User: How does a nanobody grip a surface where oily and aromatic side chains lie among charges and backbone groups that need hydrogen-bond partners? The target is a DUF4440 domain-containing protein from Mammaliicoccus sciuri.

Target: MDASNRKDKSFILNLLDEDFKEIGKSGRMIYKRDIEEGTLHTFDYEISDFIVEKIQKGIVLTTYELINKTDHITTKRSTLWIRKQSEWKMRFHQGTTVKK

Starting nanobody: QVQLVESGGGMVQPGGSLRLSCAASGFTFSNYFMSWVRRAPGKGPEWVSYIMGQGDITIYADSVKGRFTISRDNAKNTLYLQMNSLKPEDTALYYCARTPPDPHSGLDYWGQGTQVTVSS

Computed backbone of the complex, before any changes:
């Protein structure tokens, strides 16, 4: 599925706002360009506690828990979504590792 | 144990309509984002549409905006794609796919696909 991984990347890039930002695990900032230049990953995961909060018209916050079943690390995730030109885009993403 | 089964494809004239369905099992459907992806003859996969777990956010590729509508019924564990004003360029094998909600992951589970053929 190598060709489909390249097409999946086009999908992700379509999902990201041009001003997309993410705070990575190390505290490093990740921008849309970094996603463009990087490689998409696949892993076995489970998602729980997915919550959608409408902050205001055109601004949505989502939060969820993600369990990576490959390395057994659990994170809590947040994504800020904004609506531009009738389309929703990810504006910000951050994961925080859940300590046991 | 994740299973995705597409149905509803067929042959249709240009300008016609079709409604695709995808039956999902083996996971908590409402927690996951879902996509429709298509593969035209001789081409790689092309993302078509994306829907959030509760249906609050829907996103479309430019080539299908205004013509296709993605929806889901979480009580029935079913994803839908309503396709209107079909064009010969929409001819493809259409897949239902489970989509990670994070910005670094590709699509992880795919169905077997349902064929849509648009010809005059």
């Amino acid at each position: 599925m190598d060709a489909s991984n390249r097409k999946d990347k086009s999908f992700i890039l379509n999902l990201l706002d041009e001003d997309f930002k993410e705070i990575g695990k190390s505290g490093r900032m990740i921008y849309k360009r970094d996603i463009e230049e990087g490689t998409l990953h696949t892993f076995d995961y489970e998602i729980s506690d997915f919550i959608v909060e409408k902050i205001q018209k055109g601004i949505v916050l989502t939060t969820y828990e993600l369990i990576n079943k490959t390395d057994h690390i659990t994170t809590k995730r947040s994504t800020l979504w904004i609506r531009k030109q009738s389309e929703w885009k990810m504006r910000f993403h951050q994961g925080t590792t859940v300590k046991k | 144990q994740v299973q995705l089964v597409e149905s509803g494809g067929g042959m249709v004239q240009p300008g016609g309509s079709l409604r695709l369905s995808c039956a999902a099992s083996g996971f908590t459907f409402s927690n996951y984002f879902m996509s429709w992806v298509r593969r035209a003859p001789g081409k790689g996969p092309e993302w078509v549409s994306y829907i959030m777990g509760q249906g609050d956010i829907t996103i479309y590729a430019d080539s299908v905006k205004g013509r296709f509508t993605i929806s889901r019924d979480n009580a029935k564990n079913t994803l839908y794609l309503q396709m209107n004003s079909l064009k010969p360029e929409d001819t493809a094998l259409y897949y239902c796919a489970r989509t990670p909600p994070d910005p670094h992951s590709g699509l992880d589970y795919w169905g077997q696909g349902t064929q849509v053929t648009v010809s005059s």

Expert: It has to cover nonpolar patches while compensating any polar group it strips of water. All structures and binding effects here are computed from a model's assessment of the interface, not measured. Numbering is sequential along each chain, not by antibody convention. Each candidate is built on and compared with the reference, the best design so far.

User: Binder Phe33 and Met52 both touch target Phe50 and Trp81, and Met52 also reaches Val52 and Thr62. What does Phe33Tyr + Met52Trp do to binding?

Expert: It is predicted to impair binding. Tyr33 keeps the same partners, while Trp52 trades target Phe50 for Val60. The added hydroxyl or bulk may fit this nonpolar patch poorly.

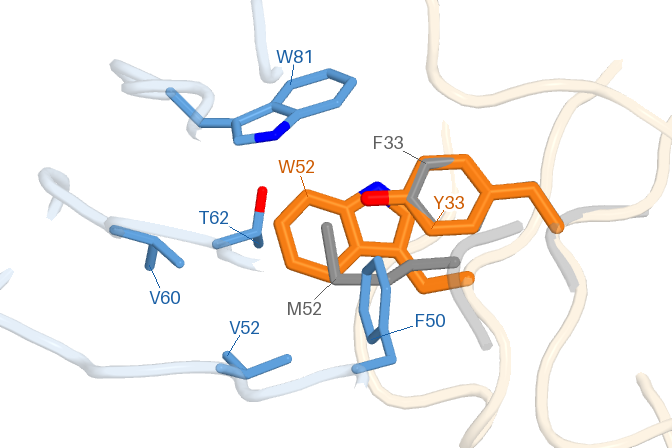
Phe33Tyr + Met52Trp, with old side chains gray, new ones orange, and target residues, including Phe50 and Trp81, blue. The close-ups each come from a single predicted structure, whose polar contacts are dashed; the text follows the consensus of the predictions, so the two can differ.

User: Binder Asp56 touches target Val52, and Ile57 meets Trp81 and Trp88. Binder His104 hydrogen-bonds to target Glu22 and the His41 backbone, lying against Ile30 and Ile35. True or false: Asp56Asn + Ile57Tyr + His104Asn binds less tightly.

Expert: True, as modelled. Asn56 has no stable partner, Tyr57 leaves target Trp81 for Val52 and Val60, and Asn104 keeps only the Glu22 bond. Lost packing is a plausible cause.

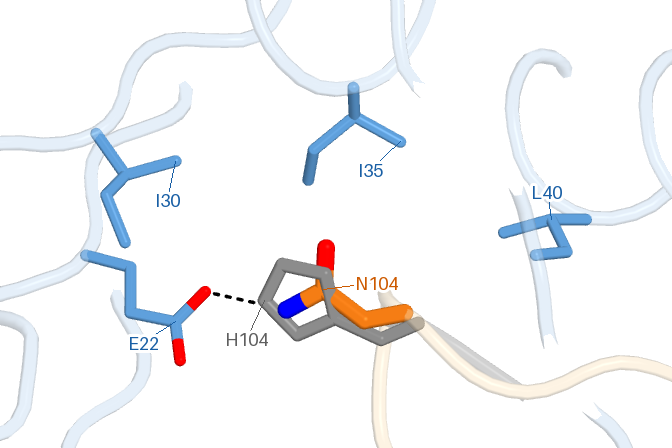
His104Asn near target Glu22, Ile30 and Ile35.

User: Binder Met52 sits by target Phe50 and Trp81, while His104 and Gly106 pair with the target's His41 backbone. Does Met52Asn + His104Gly + Gly106Arg hurt?

Expert: Yes, predicted binding suffers greatly. The nanobody cannot be placed reliably, so its new contacts are unknown. Removing packing from CDR2 and CDR3 together may be too costly.

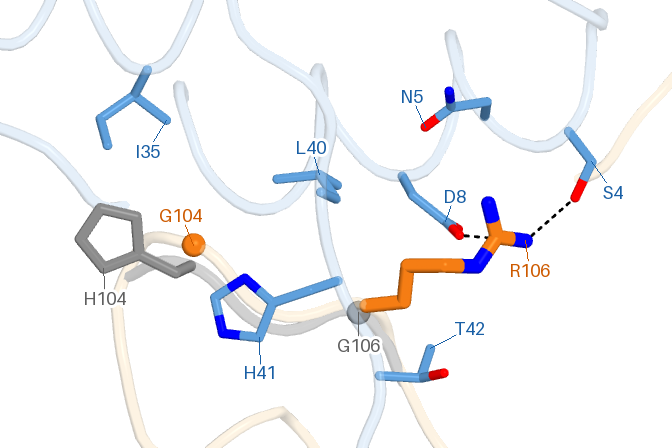
His104Gly + Gly106Arg near target Asp8, Ile35 and His41.

User: Binder Asn31 bonds to the target's Ile47 backbone, Tyr50 touches target Phe11, Leu15 and Trp81, and Ile59 meets Trp88. Does Asn31Tyr + Tyr50Asp + Ile59Val enhance binding?

Expert: No, it is predicted to diminish. Tyr31 spreads over target Ile47, Ser48 and Phe50 without the hydrogen bond, and Asp50 and Val59 touch only Leu15. A charge beside that leucine is probably unfavorable.

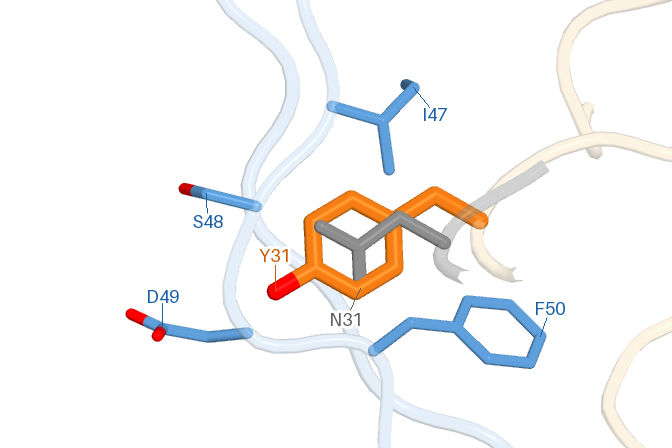
Asn31Tyr beside target Ile47, Ser48 and Phe50.

User: Binder Pro100 rests on target Tyr45, and Pro103 on Phe20 and His93. Is binding preserved, improved or reduced after Pro100Ala + Pro103Ser?

Expert: Reduced, in the prediction. Ala100 keeps target Tyr45 and Ser103 gains a bond to Glu22, but leaves His93. Binder Gly106 also loses its backbone bond, so removing both prolines may loosen CDR3.

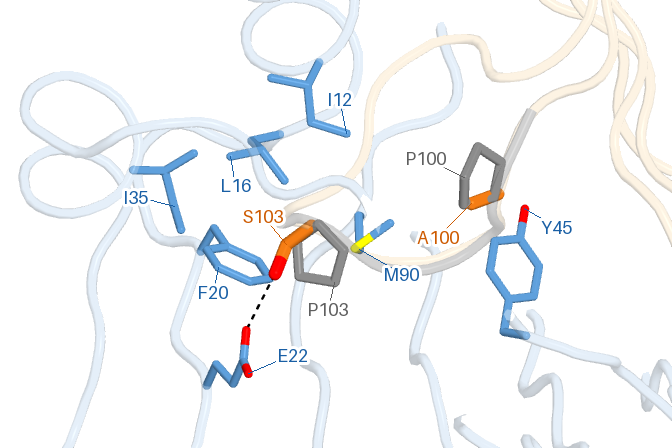
Pro100Ala + Pro103Ser near target Phe20, Glu22 and Tyr45.

User: Binder Asn31 bonds to target Ile47, while Asp102 only grazes Ile12, Tyr64, Arg77 and His93. Suppose Asn31Thr + Asp102Gly is introduced. What happens?

Expert: Little change is expected. Both new residues make only faint contact, and the bond from position 31 disappears, suggesting that it contributes little in this reference.

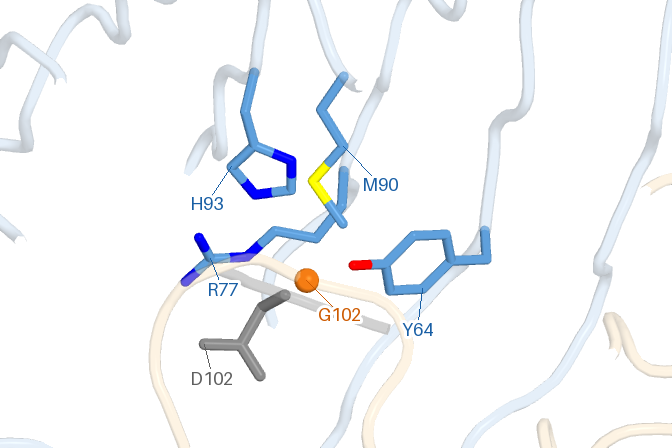
Asp102Gly near target Tyr64, Arg77 and His93.

User: Binder His104 bonds to target Glu22 and, like Gly106, to His41, while Leu107 touches Phe11. Explain what His104Phe + Gly106Arg + Leu107Pro does.

Expert: It leaves predicted binding about unchanged. Phe104 lies against target Glu22 and Ile35 without hydrogen bonds, Pro107 has no lasting contact, and Arg106 forms a salt bridge with target Asp8. The gain may offset the losses.

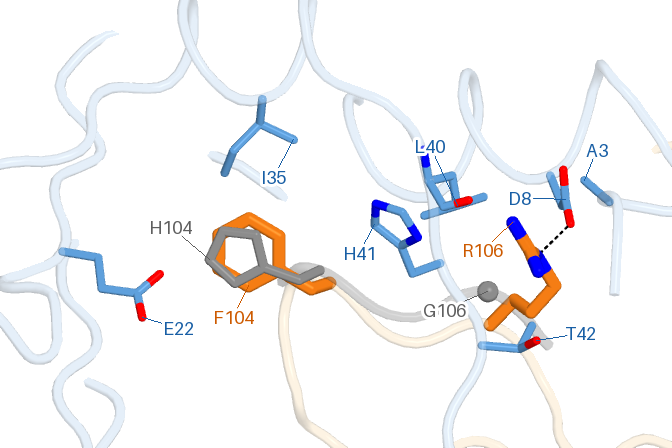
His104Phe + Gly106Arg near target Asp8, Glu22 and Ile35.

User: Asn31Val + Asp102Met replaces the binder's amide bonded to target Ile47 and its acid loosely facing Tyr64 and Arg77. True or false: it binds less tightly than the reference.

Expert: False; computed binding is roughly equal. Val31 only brushes target Ile47, while Met102 reaches Phe43 and Leu66. That nonpolar contact may compensate for the missing bond.

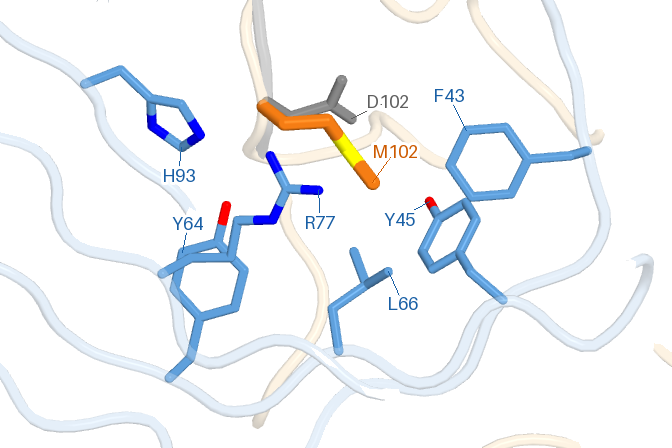
Asp102Met near target Phe43, Tyr64 and Leu66.

User: Binder Tyr50 touches target Phe11, Leu15 and Trp81, and Met52 spans target Phe50, Val52, Thr62 and Trp81. Does Tyr50Phe + Met52Leu hurt?

Expert: No, modelled binding is essentially unchanged. The new phenylalanine keeps target Leu15 and Trp81, and the leucine keeps target Phe50 and Trp81. Similarly sized nonpolar groups apparently cover enough of the patch.

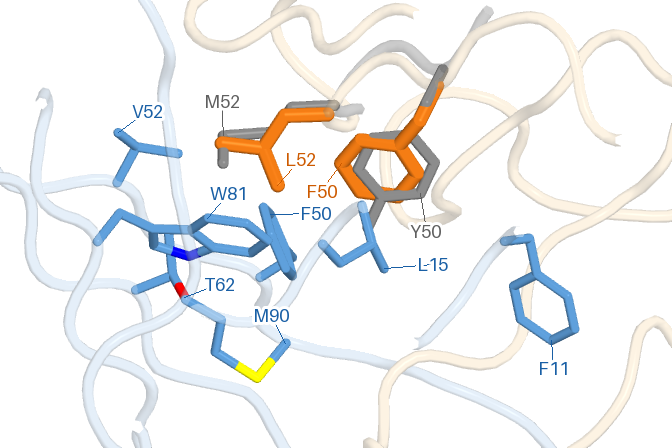
Tyr50Phe + Met52Leu near target Leu15, Phe50 and Trp81.

User: Binder Met52 covers that same patch, Pro101 touches target Ile47 and Tyr64, and His104 bonds to Glu22. Is binding enhanced by Met52Asn + Pro101Phe + His104Gly?

Expert: No, it is predicted to fall sharply, and no trustworthy arrangement emerges. Met52Asn + His104Gly also appears in the earlier candidate that cannot be placed, which casts suspicion on the pair without separating them.

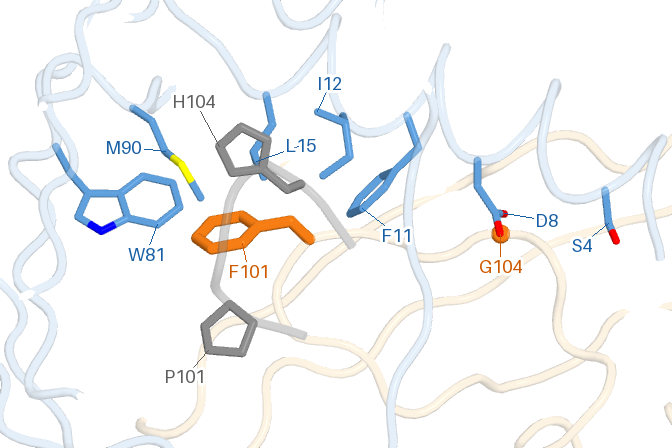
Pro101Phe + His104Gly, laid onto the reference's pose, with target Phe11, Leu15 and Trp81.

User: Binder Ile59 touches target Trp88, and Asp102 skims Tyr64 and Arg77. Does Ile59Val + Asp102Gln preserve, improve or reduce binding?

Expert: Predicted binding is preserved. Val59 still meets target Trp88, and Gln102 settles against Tyr64 and Leu66. Both positions seem tolerant, and the starting design remains the reference.

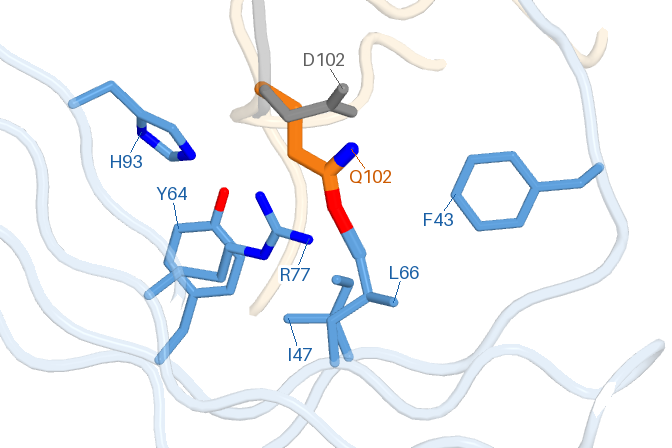
Asp102Gln near target Tyr64, Leu66 and Arg77.

User: Binder Ser35 hardly reaches target Phe11, Thr99 rests on that ring, and Gly106 bonds to His41. What would happen with Ser35Ile + Thr99Phe + Gly106Arg?

Expert: Binding is expected to improve, and this becomes the reference. Binder Ile35 meets target Phe11, Phe99 reaches Ile12 and Leu15, and Arg106 pairs with Asp8. Binder Asn31 also gains a bond to the target's Phe50 backbone. Fuller coverage of the helix's oily face is a likely reason, though no mutation is isolated.

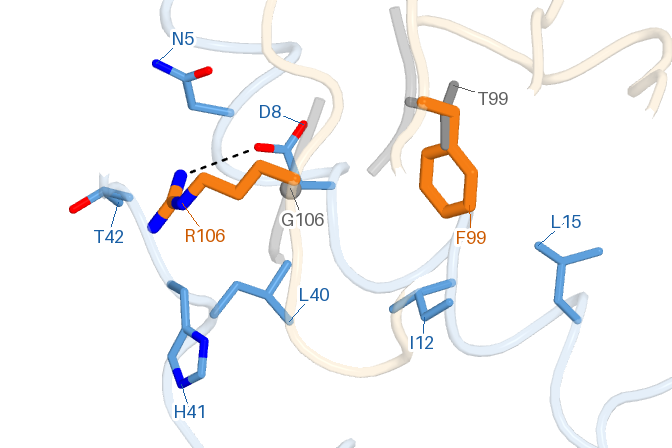
Thr99Phe + Gly106Arg near target Asp8, Ile12 and Leu15.

User: Binder Pro100 touches target Tyr45, His104 bonds to Glu22 and His41, and Arg106 pairs with Asp8. Explain the effect of Pro100Ile + His104Ser + Arg106Gly.

Expert: It enhances predicted binding, and all three mutations carry forward. Ile100 lies against target Ile47, and binder Asp102 gains a hydrogen bond to His93. Ser104 and Gly106 make little or no contact, so the contacts alone explain the gain poorly. Replacing the proline may let the loop settle better.

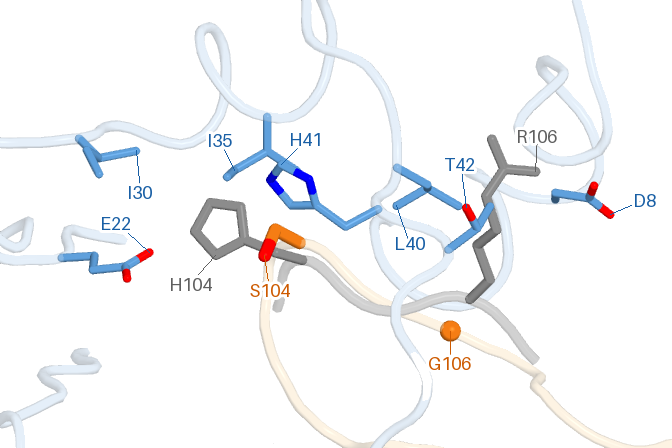
His104Ser + Arg106Gly near target Asp8, Glu22 and His41.

User: Binder Phe99 now covers target Phe11, Ile12 and Leu15, Ile100 touches Ile47, and Ser104 grazes Leu40 and His41. True or false: Phe99Thr + Ile100Pro + Ser104His binds less tightly.

Expert: True, far less tightly in the prediction. His104 recovers its hydrogen bonds, but Thr99 scarcely reaches the helix and Pro100 returns to target Tyr45. This suggests that Phe99, Ile100 or both matter greatly, and that binder Ile35 cannot stand in for them.

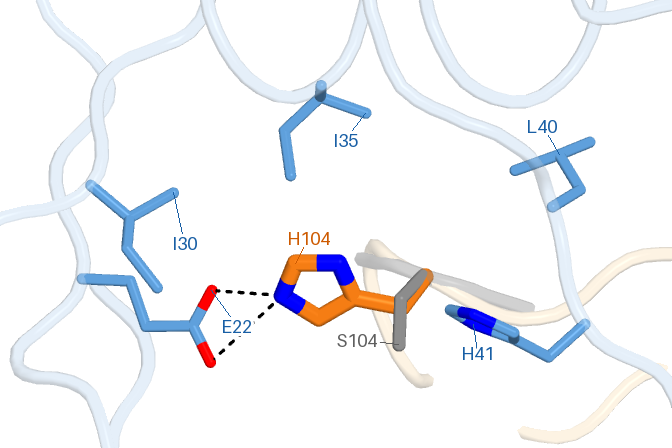
Ser104His near target Glu22, Ile35 and His41.

User: Binder Tyr32 bonds to the target's Ile47 backbone, Phe33 touches target Phe50 and Trp81, and Ile57 meets Trp81 and Trp88. Does Tyr32Leu + Phe33Arg + Ile57Leu hurt?

Expert: Yes, modelled binding drops severely, with no dependable pose to inspect. Putting arginine's charge into a nonpolar patch is one possible cause, and losing the Tyr32 ring is another.

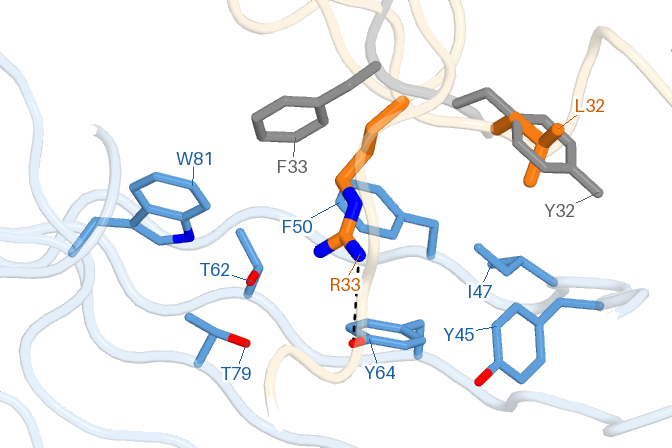
Tyr32Leu + Phe33Arg near target Ile47, Phe50 and Trp81.

User: Binder Asn31 bonds to the target's Phe50 backbone, Met52 touches target Phe50, Val52 and Thr62, and Ser104 skims Leu40 and His41. Does Asn31Ser + Met52Asn + Ser104Gly enhance binding?

Expert: No, predicted binding is greatly diminished. All three new residues make only glancing contact, and binder Ile57 leaves target Trp81. Every candidate carrying Asn52 fares badly, consistent with lost nonpolar packing, but each also carries Gly104, which could slacken CDR3.

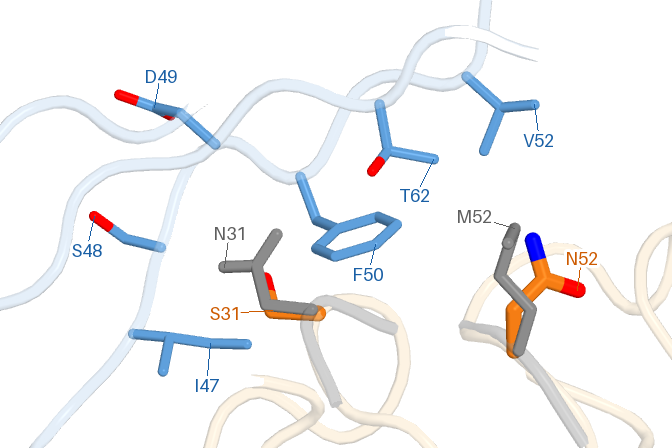
Asn31Ser + Met52Asn near target Ile47, Phe50 and Val52.

User: Binder Asp56 touches target Val52, and Ser104 sits loosely by Leu40 and His41. Is binding preserved, improved or reduced following Asp56Tyr + Ser104His?

Expert: Improved, as computed, making this the reference. Tyr56 lies against target Lys54, Val60 and Trp88, while His104 bonds to Glu22 and the His41 backbone. A ring probably suits those nonpolar surfaces, including lysine's carbon chain, better than a short acid does. Either mutation could supply the gain.

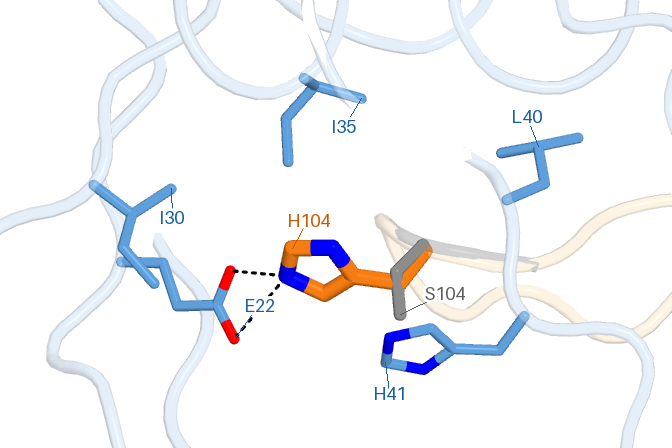
Ser104His beside target Glu22, Ile35 and His41.

User: Binder Tyr32 bonds to target Ile47, Tyr50 now bonds to Asn14 and the Phe11 backbone, and Ser105 lightly touches Ile12, Leu40, His41 and Tyr45. Suppose Tyr32Phe + Tyr50Leu + Ser105Tyr is introduced. What follows?

Expert: Binding is expected to weaken greatly. Tyr105 gains packing against target His41, Tyr45 and Leu66, but Phe32 and Leu50 make contact without hydrogen bonds. Those lost bonds may explain it, or the larger residue at 105 may shift the loop.

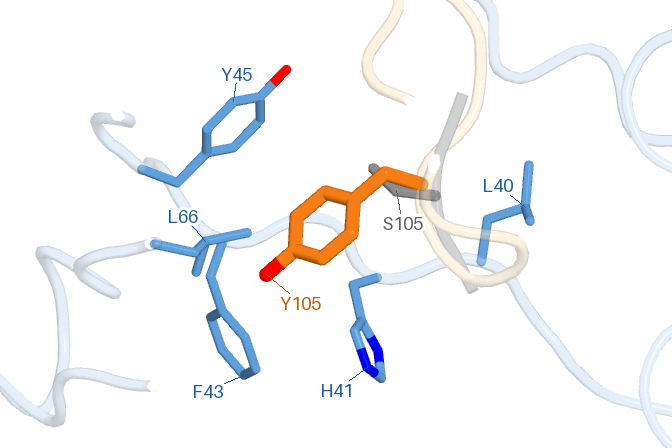
Ser105Tyr near target His41, Tyr45 and Leu66.

User: Binder Asn31 bonds to the target backbone at Ile47 and Phe50, Tyr56 covers Lys54, Val60 and Trp88, and Pro101's backbone bonds to target Tyr64. What does Asn31Ser + Tyr56Asp + Pro101Phe do?

Expert: It strongly impairs predicted binding. Ser31 loses the backbone bonds, Asp56 falls back to target Val52, and Phe101 touches Ile47, Phe50 and Tyr64 without the hydrogen bond. The new ring apparently cannot repay the combined losses.

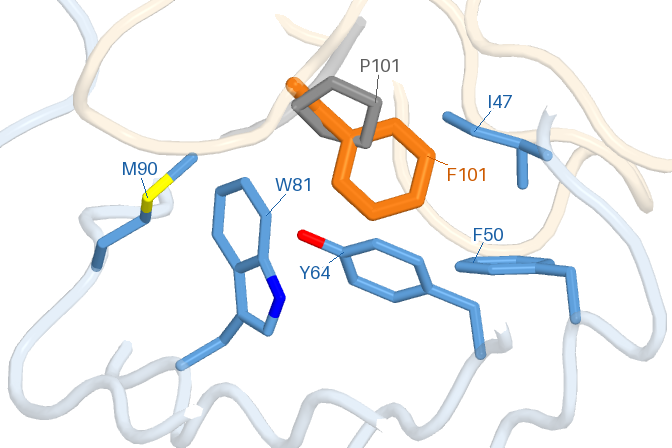
Pro101Phe near target Ile47, Phe50 and Tyr64.

User: Which design is best overall?

Expert: The one carrying Ser35Ile + Asp56Tyr + Thr99Phe + Pro100Ile, with His104 and Gly106 back as they began. It is predicted to bind far better than the start, through a confidently modelled interface.

Final nanobody: QVQLVESGGGMVQPGGSLRLSCAASGFTFSNYFMIWVRRAPGKGPEWVSYIMGQGYITIYADSVKGRFTISRDNAKNTLYLQMNSLKPEDTALYYCARFIPDPHSGLDYWGQGTQVTVSS

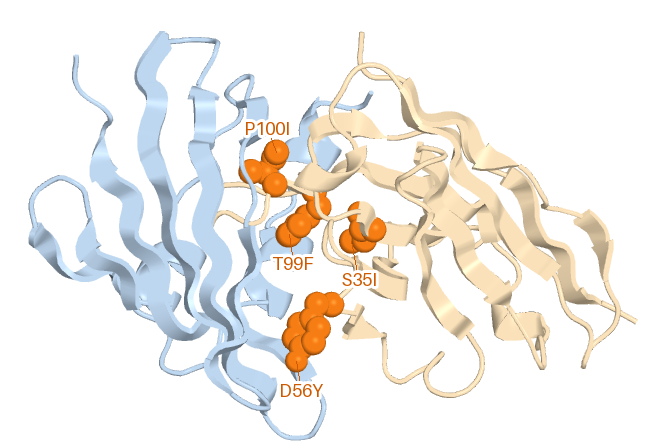
The final complex, with the target pale blue, the binder pale orange, and side chains that differ from the start as orange spheres.

User: What does this target want from a binder?

Expert: The predictions favor broad nonpolar coverage, although mutations come in groups and individual credit is inferred. On the target helix bearing Phe11, Ile12 and Leu15, that means a branched hydrophobe at binder position 35 and an aromatic ring at 99. On the strands, it means binder Ile100 against target Tyr45 and Ile47, Phe33 against Phe50 and Trp81, and Tyr56 and Ile57 around Trp88. Binder position 52 suits a medium-sized hydrophobe, with leucine tolerated in the starting design.

Around that packing, the favored design supplies hydrogen bonds: binder Asn31 and Tyr32 to the strand backbone, Tyr50 to the helix, and His104 to target Glu22 and His41. Their value seems to depend on context, since some candidates replace Asn31, Tyr50 or His104 without a net loss. Binder position 102 accepts varied side chains in the starting design, and a salt bridge from 106 is dispensable.

The predictions disfavor combinations that put charge at binder position 33 or 50, pair Asn52 with Gly104, replace Pro101 with phenylalanine, or remove the hydroxyls at 32 and 50 while enlarging 105.